# Designing an antibody Fv against an antibiotic biosynthesis monooxygenase

An arginine in a surface loop, flanked by acidic patches, marked the binding site on this target, an antibiotic biosynthesis monooxygenase from Acetobacteraceae. All structures and effects on binding below were computed, so they are plausible estimates and not measurements.

Target sequence: MFTIVRKFRLTRGAAEEVARRVQEGFVPLLRELPGFRGYYLFDGGPDVLVSIRIFDTADEALASNETAANWIRDNILEFVKGMPEVMAGDVLVTASSLP

Starting Fv, with each chain numbered sequentially: VH: EVQLVQSGAEVKKPGASVKVSCKASGYKSTSTYVYWVRQAPGQGLEWIGEIYPGNGSTNFNEKFKSRATLTVDTSTSTAYLELSSLRSEDTAVYYCARGLYFAYWGQGTLVTVSS VL: DIQMTQSPSSLSASVGDRVTITCKASQNVRSALAWFQQKPGKAPKGLIRSASTLLSGVPSRFSGSGSGTDFTLTISSLQPEDFATYYCQQYYGDTITFGQGTKVEIK

Structure prediction before any mutation:
């Protein structure tokens, strides 16, 4: 599995609205992508959101970057300040609790 | 339904402090600011500052920075504005607001400063 | 501090009139400009964000225009419920400032 993490700086007070748009518009697109396994968007502090995308393979994860870039440009660009900070890499350890 | 309910009117003497509360119901997000705005009688709106409930970070209008304290009790969904060293020109209705583009407002709290 | 100056301070108009209120910023605020309506004894209500984007539930007779330093709120056909005071607000950068207000009286 492969993970892409992005830290977004946002315009004043936009985190809640960005999260709502991601839930309603972006998550459905991600669910249709090959190898998609999971997505998290969490509060990184004032005007900061951090996204985590998880895919079966690095190629599938990296291919998702175009979908994300297009969606961001079309839906939330007005709220994003500058370039996001990016980390990506292989998942070395996996653990979860049962639902 | 989102509601912001503020504490009741206050009468203070010059030099005293006041603490205004703002309790949110139907709105539990810690990822949006609580804004504080005042309006002196017959005057316009003046932004005092804001607090981010998630970590307590604040931004202030420079005019108030030395006298205003903003806090949040997330367990009760209540924000507080404390303004110290009160003067007669601090007589105003004090509002809290929340949400993107100030979507939700409290009913206002009249603070009267007189000797 | 970015100062916001509204014109006029007050106006009287009839139902059906086109009303225009201007707001001038002392510095470039790009499009980080909002408009609010306040009725006597009530908290303000948002009308417009980002200079021209109408907020949900706001009647289409309200519109905003401008960028940089010069901004306009227009009411295309004034209604009895539009009797209120209107404020512009800049939210560019780390501060928020309001204009002094424009009182609209219906005659």
């Amino acid at each position: 599995m492969f993970t892409i993490v992005r830290k977004f700086r946002l315009t004043r007070g936009a985190a809640e609205e960005v999260a709502r748009r991601v839930q309603e518009g972006f998550v459905p697109l991600l669910r249709e992508l090959p190898g998609f396994r999971g997505y998290y968007l969490f509060d990184g502090g004032p005007d900061v959101l951090v996204s985590i995308r998880i895919f079966d393979t690095a190629d599938e994860a990296l291919a998702s970057n175009e979908t994300a870039a297009n969606w961001i440009r079309d839906n939330i660009l007005e709220f994003v300040k500058g370039m996001p900070e990016v980390m990506a890499g292989d998942v070395l350890v996996t653990a979860s609790s049962l639902p | 339904e989102v509601q912001l309910v503020q504490s009741g009117a206050e009468v203070k003497k010059p030099g005293a402090s006041v603490k205004v509360s703002c309790k949110a119901s139907g709105y539990k997000s810690t990822s949006t600011y609580v804004y504080w705005v005042r309006q002196a009688p017959g005057q316009g709106l003046e932004w005092i500052g804001e607090i981010y409930p998630g970590n307590g970070s604040t931004n202030f209008n420079e005019k108030f920075k030395s006298r205003a304290t903003l806090t949040v009790d997330t367990s009760t969904s209540t924000a507080y504005l404390e303004l110290s060293s009160l003067r007669s020109e601090d007589t105003a209705v004090y509002y809290c607001a929340r949400g993107l583009y100030f979507a939700y407002w409290g009913q206002g709290t009249l603070v009267t400063v007189s000797s | 501090d970015i100062q916001m100056t509204q014109s006029p301070s007050s106006l009287s108009a009839s139902v059906g009139d086109r009303v225009t209120i201007t707001c001038k910023a002392s510095q470039n605020v790009r499009s980080a400009l909002a408009w609010f309506q306040q009725k006597p004894g009530k908290a303000p209500k948002g009308l417009i964000r980002s200079a021209s984007t109408l907020l949900s539930g706001v009647p289409s007779r309200f519109s905003g225009s401008g960028s940089g330093t010069d901004f306009t709120l227009t009411i295309s056909s004034l209604q009895p419920e539009d009797f209120a005071t209107y404020y512009c607000q800049q939210y560019y950068g780390d501060t928020i400032t309001f204009g002094q207000g424009t009182k609209v009286e219906i005659k």

Target Arg12 formed a salt bridge with heavy Glu50, hydrogen-bonded to the backbone of light Gly93 and Asp94, and lay against light Ile96 and heavy Tyr33. Heavy CDR-H1 and CDR-H2 covered target Glu16, Asp43, Gly45, Pro46 and Asp47, while heavy Leu100 rested on three helical target residues, Ala14, Glu17 and Phe79. Each variant was built on and compared with the best design so far, called the template.

## Heavy S29K

All told, the heavy S29K variant was predicted to bind more weakly. Ser29, in CDR-H1, had only grazed target Glu16. Lysine might have paired with that acid, but the variant could not be placed reliably, leaving the cause unknown.

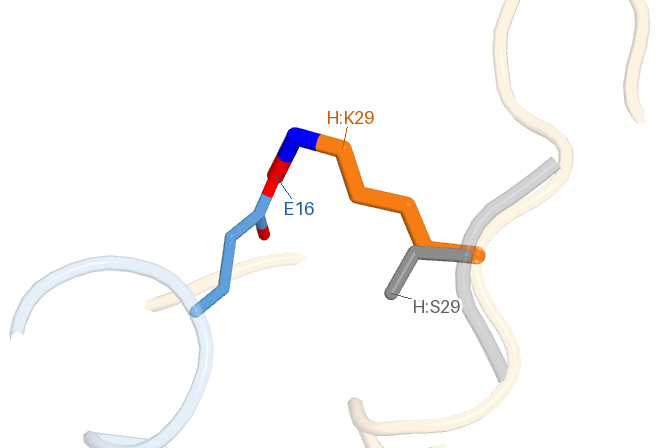
Heavy S29K near target Glu16, with the old side chain gray, the new one orange and the target blue. In every panel, a dashed line is a polar contact in that particular model; the text counts only contacts that most of the models share.

## Light Y92E

With light Y92E, the Fv was expected to bind more strongly. Tyr92, in CDR-L3, had no lasting contact, whereas glutamate just reached target Lys81, and heavy Ser29 settled against target Glu16. Charge attraction may have helped, though the contact was marginal. This variant became the template.

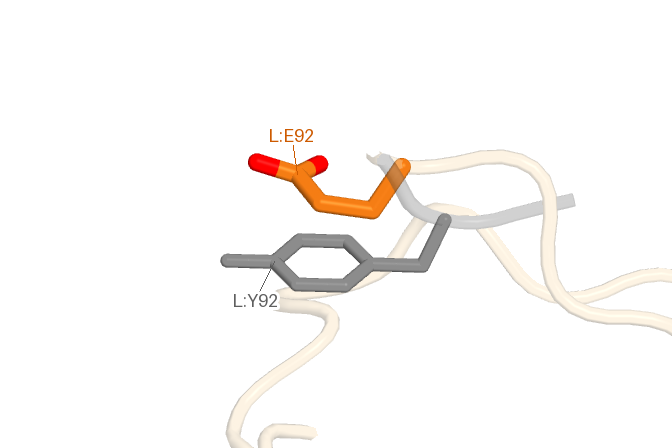
Light Y92E, with no target residue near enough to draw.

## Light R49K

By prediction, light R49K was a non-event for binding. Framework Arg49 had formed a salt bridge with target Glu78 while lying near target Arg21, a like charge. Lysine scarcely reached Glu78, and heavy Tyr101 left target Phe79. Lost attraction and relieved repulsion may have cancelled. Arg49 stayed.

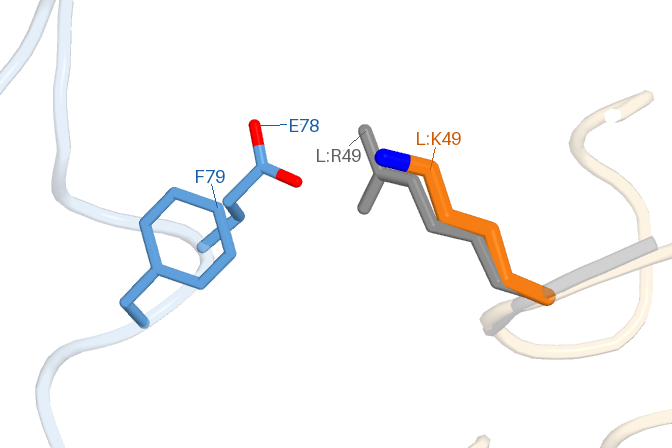
Light R49K beside target Glu78 and Phe79.

## Light D94E and light I96V

The computed effect of light D94E with light I96V was neutral, and neither was kept. In CDR-L3, Glu94 preserved the backbone hydrogen bond to target Arg12, and Val96 still leaned on that arginine. Heavy Tyr33 added contact with target Pro46. A backbone bond can plausibly survive such a side-chain swap.

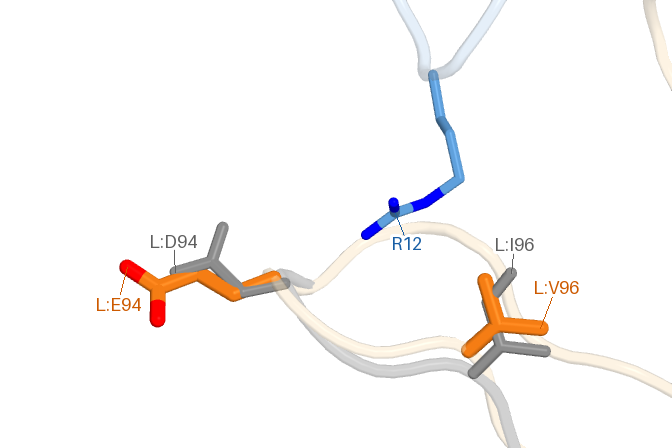
Light D94E and I96V around target Arg12.

## Heavy L100V

Overall, heavy L100V was modelled as the weaker binder and was dropped. In CDR-H3, leucine had covered target Ala14, Glu17 and Phe79, while valine met only Glu16 and Glu17. Light Ser50 gained a hydrogen bond to target Glu78, but heavy Ser29 left Glu16. Valine was probably too short to reach the nonpolar patch.

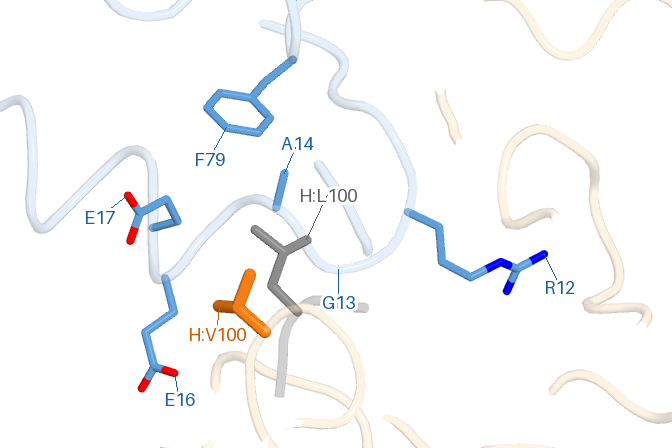
Heavy L100V among target Arg12, Gly13, Ala14, Glu16, Glu17 and Phe79.

## Heavy Y52F

Once given heavy Y52F, the Fv was predicted to bind less strongly. Phenylalanine kept this CDR-H2 ring against target Gly45 and Pro46 but lost the hydrogen bond and packing with Asp43. Heavy Tyr101 also left target Phe79. The hydroxyl apparently mattered in this template, so tyrosine remained.

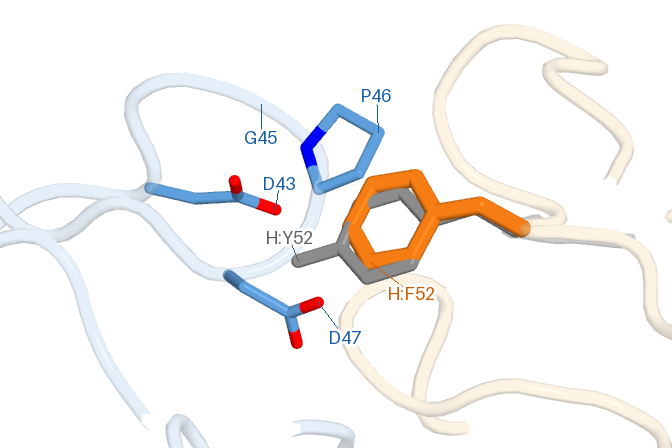
Heavy Y52F beside target Asp43, Gly45, Pro46 and Asp47.

## Heavy Y33W and heavy G54S

Heavy Y33W with heavy G54S counted as a predicted gain for binding. Tyr33 had touched target Arg12, Gly13 and Asp47. Tryptophan lay on Pro46 and Asp47 instead, still hydrogen-bonding to Asp47. In CDR-H2, Ser54 bonded to target Asp43 where glycine had offered nothing, while heavy Ser29 lost a bond to target Glu16. Broad rings suit proline and hydroxyls suit carboxylates, so either mutation could have helped. Both entered the template.

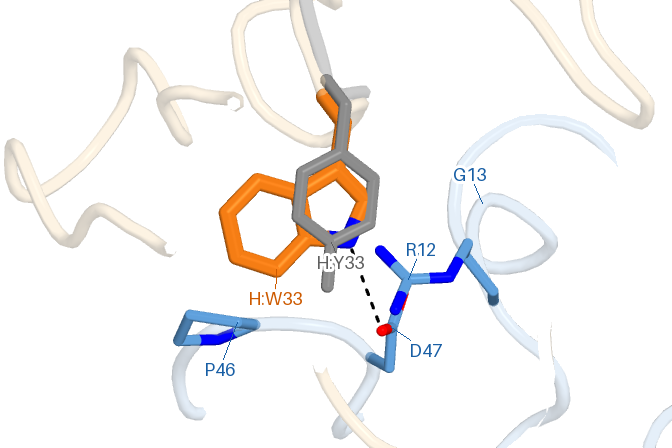
Heavy Y33W with target Arg12, Gly13, Pro46 and Asp47.

## Heavy Y27R and light I96L

Against the template, the modelled effect of heavy Y27R with light I96L was neutral. Tyr27 had packed and hydrogen-bonded with target Glu16, which arginine only brushed. Heavy Ser29 regained its bond to Glu16, perhaps compensating, and light Leu96 still rested on target Arg12. Neither mutation was retained.

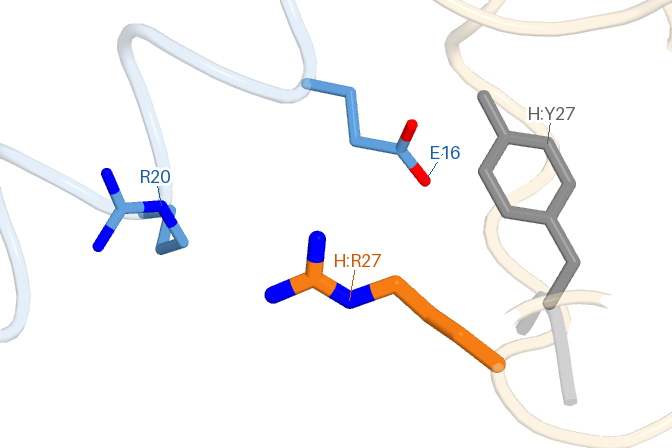
Heavy Y27R near target Glu16 and Arg20.

## Heavy S31N and heavy L100M

Taken together, heavy S31N and L100M were predicted to weaken binding, and both were discarded. Asn31, in CDR-H1, gave up serine's hydrogen bond and packing with target Asp43 and moved to Glu16. Met100 matched leucine's contacts with target Gly13, Ala14, Glu17 and Phe79, and light Tyr91 met target Arg12. The visible loss was at position 31, but methionine's flexibility might also have cost something.

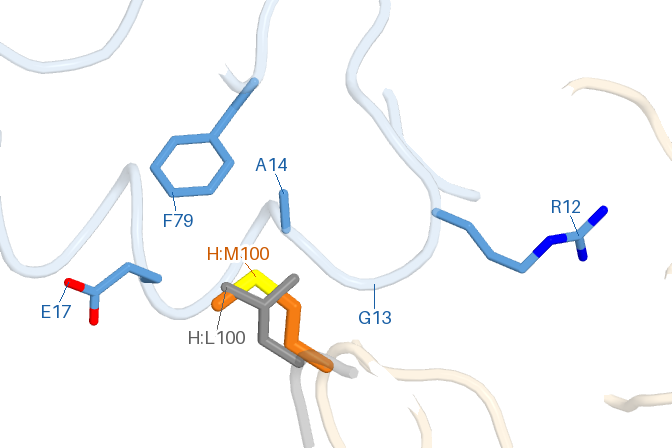
Heavy L100M among target Arg12, Gly13, Ala14, Glu17 and Phe79.

## Heavy S31Q and heavy L100R

Carrying heavy S31Q and L100R, the Fv was expected to bind far less strongly, and the template stood. No dependable pose emerged to show what became of serine's bond to target Asp43 or leucine's packing. A charge on the largely nonpolar patch near target Arg12 could have been costly, but the two mutations could not be separated.

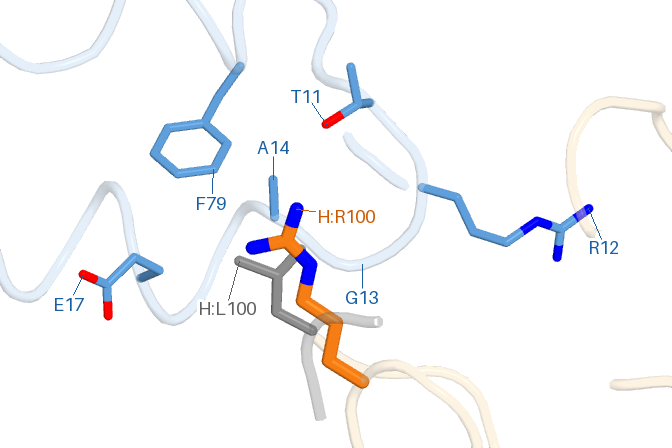
Heavy L100R among target Thr11, Arg12, Gly13, Ala14, Glu17 and Phe79.

## Heavy S31R and heavy Y35F

Heavy S31R with heavy Y35F amounted to a large predicted loss and was rejected. Arg31 formed salt bridges with target Glu16 and Asp43, and heavy Ser29 and Thr32 gained contacts. However, heavy Tyr27 left Glu16, heavy Tyr52 lost its bond to Asp43, and Phe35 lacked tyrosine's contact with target Arg12. The new salt bridges may have come at the expense of established partners.

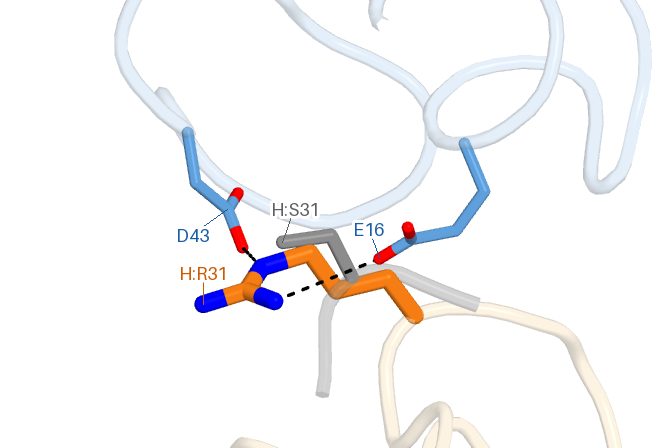
Heavy S31R with target Glu16 and Asp43.

## Light G93Y

The predicted effect of light G93Y was neutral, so glycine stayed. Tyrosine made the same hydrogen bond to target Arg12 through its backbone, and the ring added no contact. This CDR-L3 position seemed to contribute mainly through its main chain.

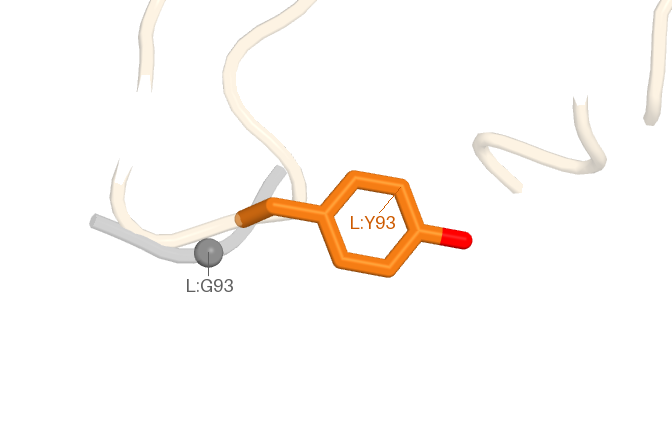
Light G93Y, with no target residue close enough to show.

## Heavy N55S and light Y91L

On balance, the variant with heavy N55S and light Y91L was computed to bind more strongly and became the template. In CDR-L3, leucine packed against target Arg12, which tyrosine had only skimmed. In CDR-H2, Asn55 had lightly touched target Gly45 and Pro46, and serine grazed only Pro46. Light Ser50 bonded to target Glu78, light Arg30 approached the like-charged target Lys81, and heavy Tyr52 released target Asp43. A closer fit around Arg12 was a plausible cause, though neither mutation was tested alone.

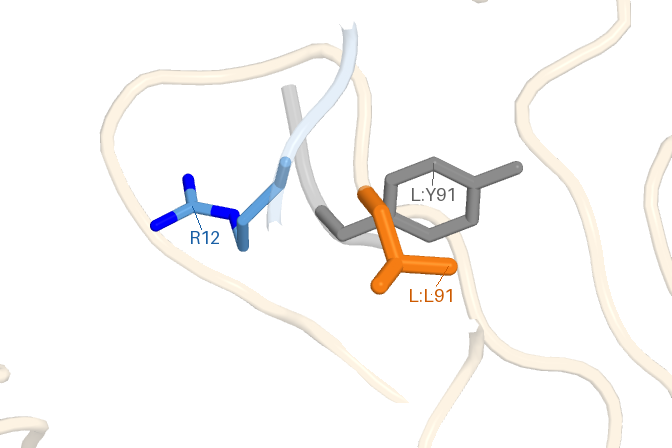
Light Y91L beside target Arg12.

## Heavy S29Y

With heavy S29Y, the Fv was predicted to bind less strongly, and serine remained. Tyrosine lost even serine's faint contact with target Glu16. Since lysine had also fared worse, this position may have favored a small residue.

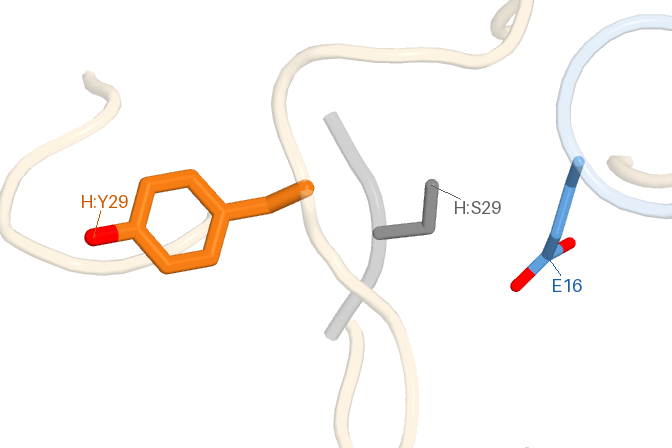
Heavy S29Y near target Glu16.

## Heavy Y101G

In the model, heavy Y101G was a gain for binding, and it was carried forward. Neither residue at this CDR-H3 position held a steady contact, while heavy Tyr35 left target Arg12 and light Ser50 lost its bond to target Glu78. The contacts did not explain the improvement.

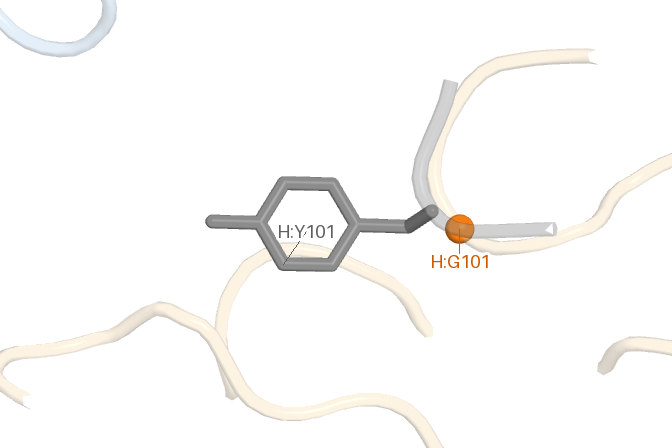
Heavy Y101G, with no target residue within drawing range.

## Heavy A103K

The expected effect of heavy A103K was neutral, and alanine was kept. Neither side chain engaged the target from this part of CDR-H3, although light Arg49 gained packing on target Phe79. The added charge apparently found no partner.

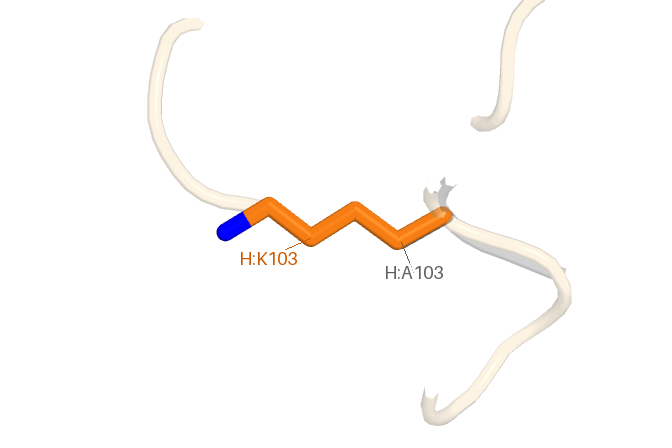
Heavy A103K, with no target residue near enough to appear.

## Heavy S31I and light L55Q

All told, heavy S31I with light L55Q was predicted to bind no differently, and neither was adopted. Ile31 traded serine's hydrogen bond to target Asp43 for packing on Ala15, Glu16 and Asp43, and heavy Trp33 reached target Arg12. Light position 55, in CDR-L2, stayed clear of the target. Broader packing may have offset the lost bond.

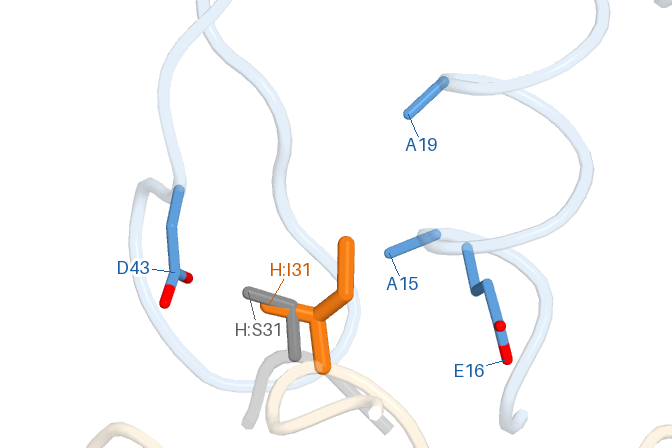
Heavy S31I among target Ala15, Glu16, Ala19 and Asp43.

## Heavy W33N and light G93Y

Given heavy W33N and light G93Y, the Fv was expected to bind far more weakly. Asn33 lost tryptophan's packing and hydrogen bond, only brushing target Arg12 and Asp47. Heavy Ser57 left target Pro46, although heavy Tyr52 recovered bonds to target Asp43 and Gly45. Light Tyr93 kept the backbone bond to Arg12. Because G93Y alone had been neutral in an earlier template, losing the ring was the likelier cause. Neither mutation was kept.

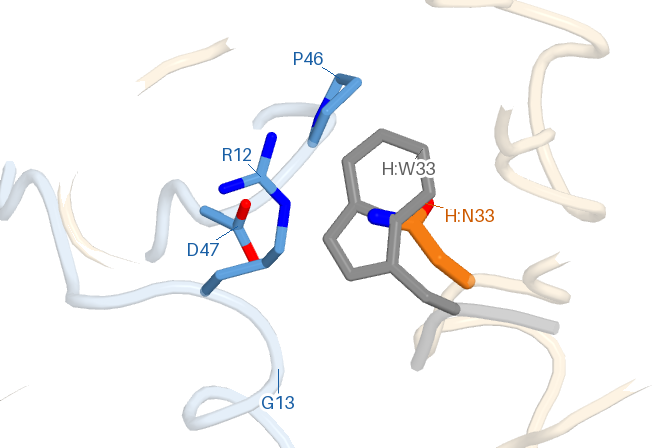
Heavy W33N with target Arg12, Gly13, Pro46 and Asp47.

## The final design

The best design combined heavy Y33W, G54S, N55S and Y101G with light Y91L and Y92E. It was predicted to bind far more strongly than the starting Fv, with a confidently modelled interface.

Final Fv: VH: EVQLVQSGAEVKKPGASVKVSCKASGYKSTSTWVYWVRQAPGQGLEWIGEIYPSSGSTNFNEKFKSRATLTVDTSTSTAYLELSSLRSEDTAVYYCARGLGFAYWGQGTLVTVSS VL: DIQMTQSPSSLSASVGDRVTITCKASQNVRSALAWFQQKPGKAPKGLIRSASTLLSGVPSRFSGSGSGTDFTLTISSLQPEDFATYYCQQLEGDTITFGQGTKVEIK

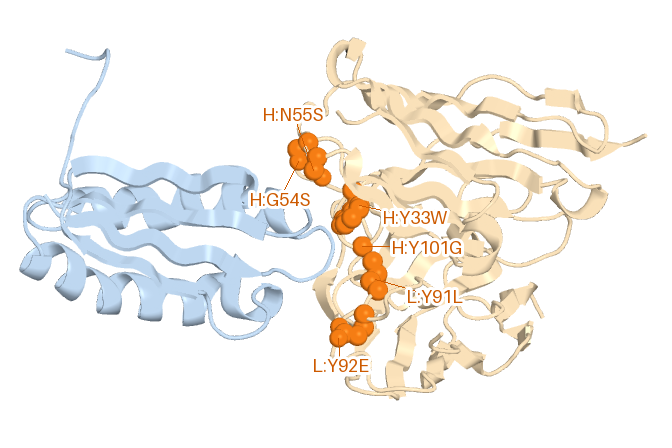
The whole final complex, with the target pale blue, the binder pale orange and the changed side chains as orange spheres.

## What the target wanted

The predictions favored enclosing target Arg12 with an acid at heavy 50, aliphatic side chains at light 91 and 96, and the backbone of light 91, 93 and 94. Target Pro46 and Asp47 suited a large, hydrogen-bonding aromatic at heavy 33, supported by tyrosine at heavy 52. Serines at heavy 31 and 54 served target Asp43, heavy Tyr27 held target Glu16, and heavy Leu100 covered the patch around target Ala14 and Phe79. Outside these main contacts, glutamate at light 92 and glycine at heavy 101 were preferred.

The predictions disfavored large residues at heavy 29, a shorter side chain at heavy 100 and, with less certainty because the mutations came in pairs, a small residue at heavy 33 or a larger polar one at heavy 31. Despite the site's many acids, no variant that introduced a lysine or arginine improved predicted binding.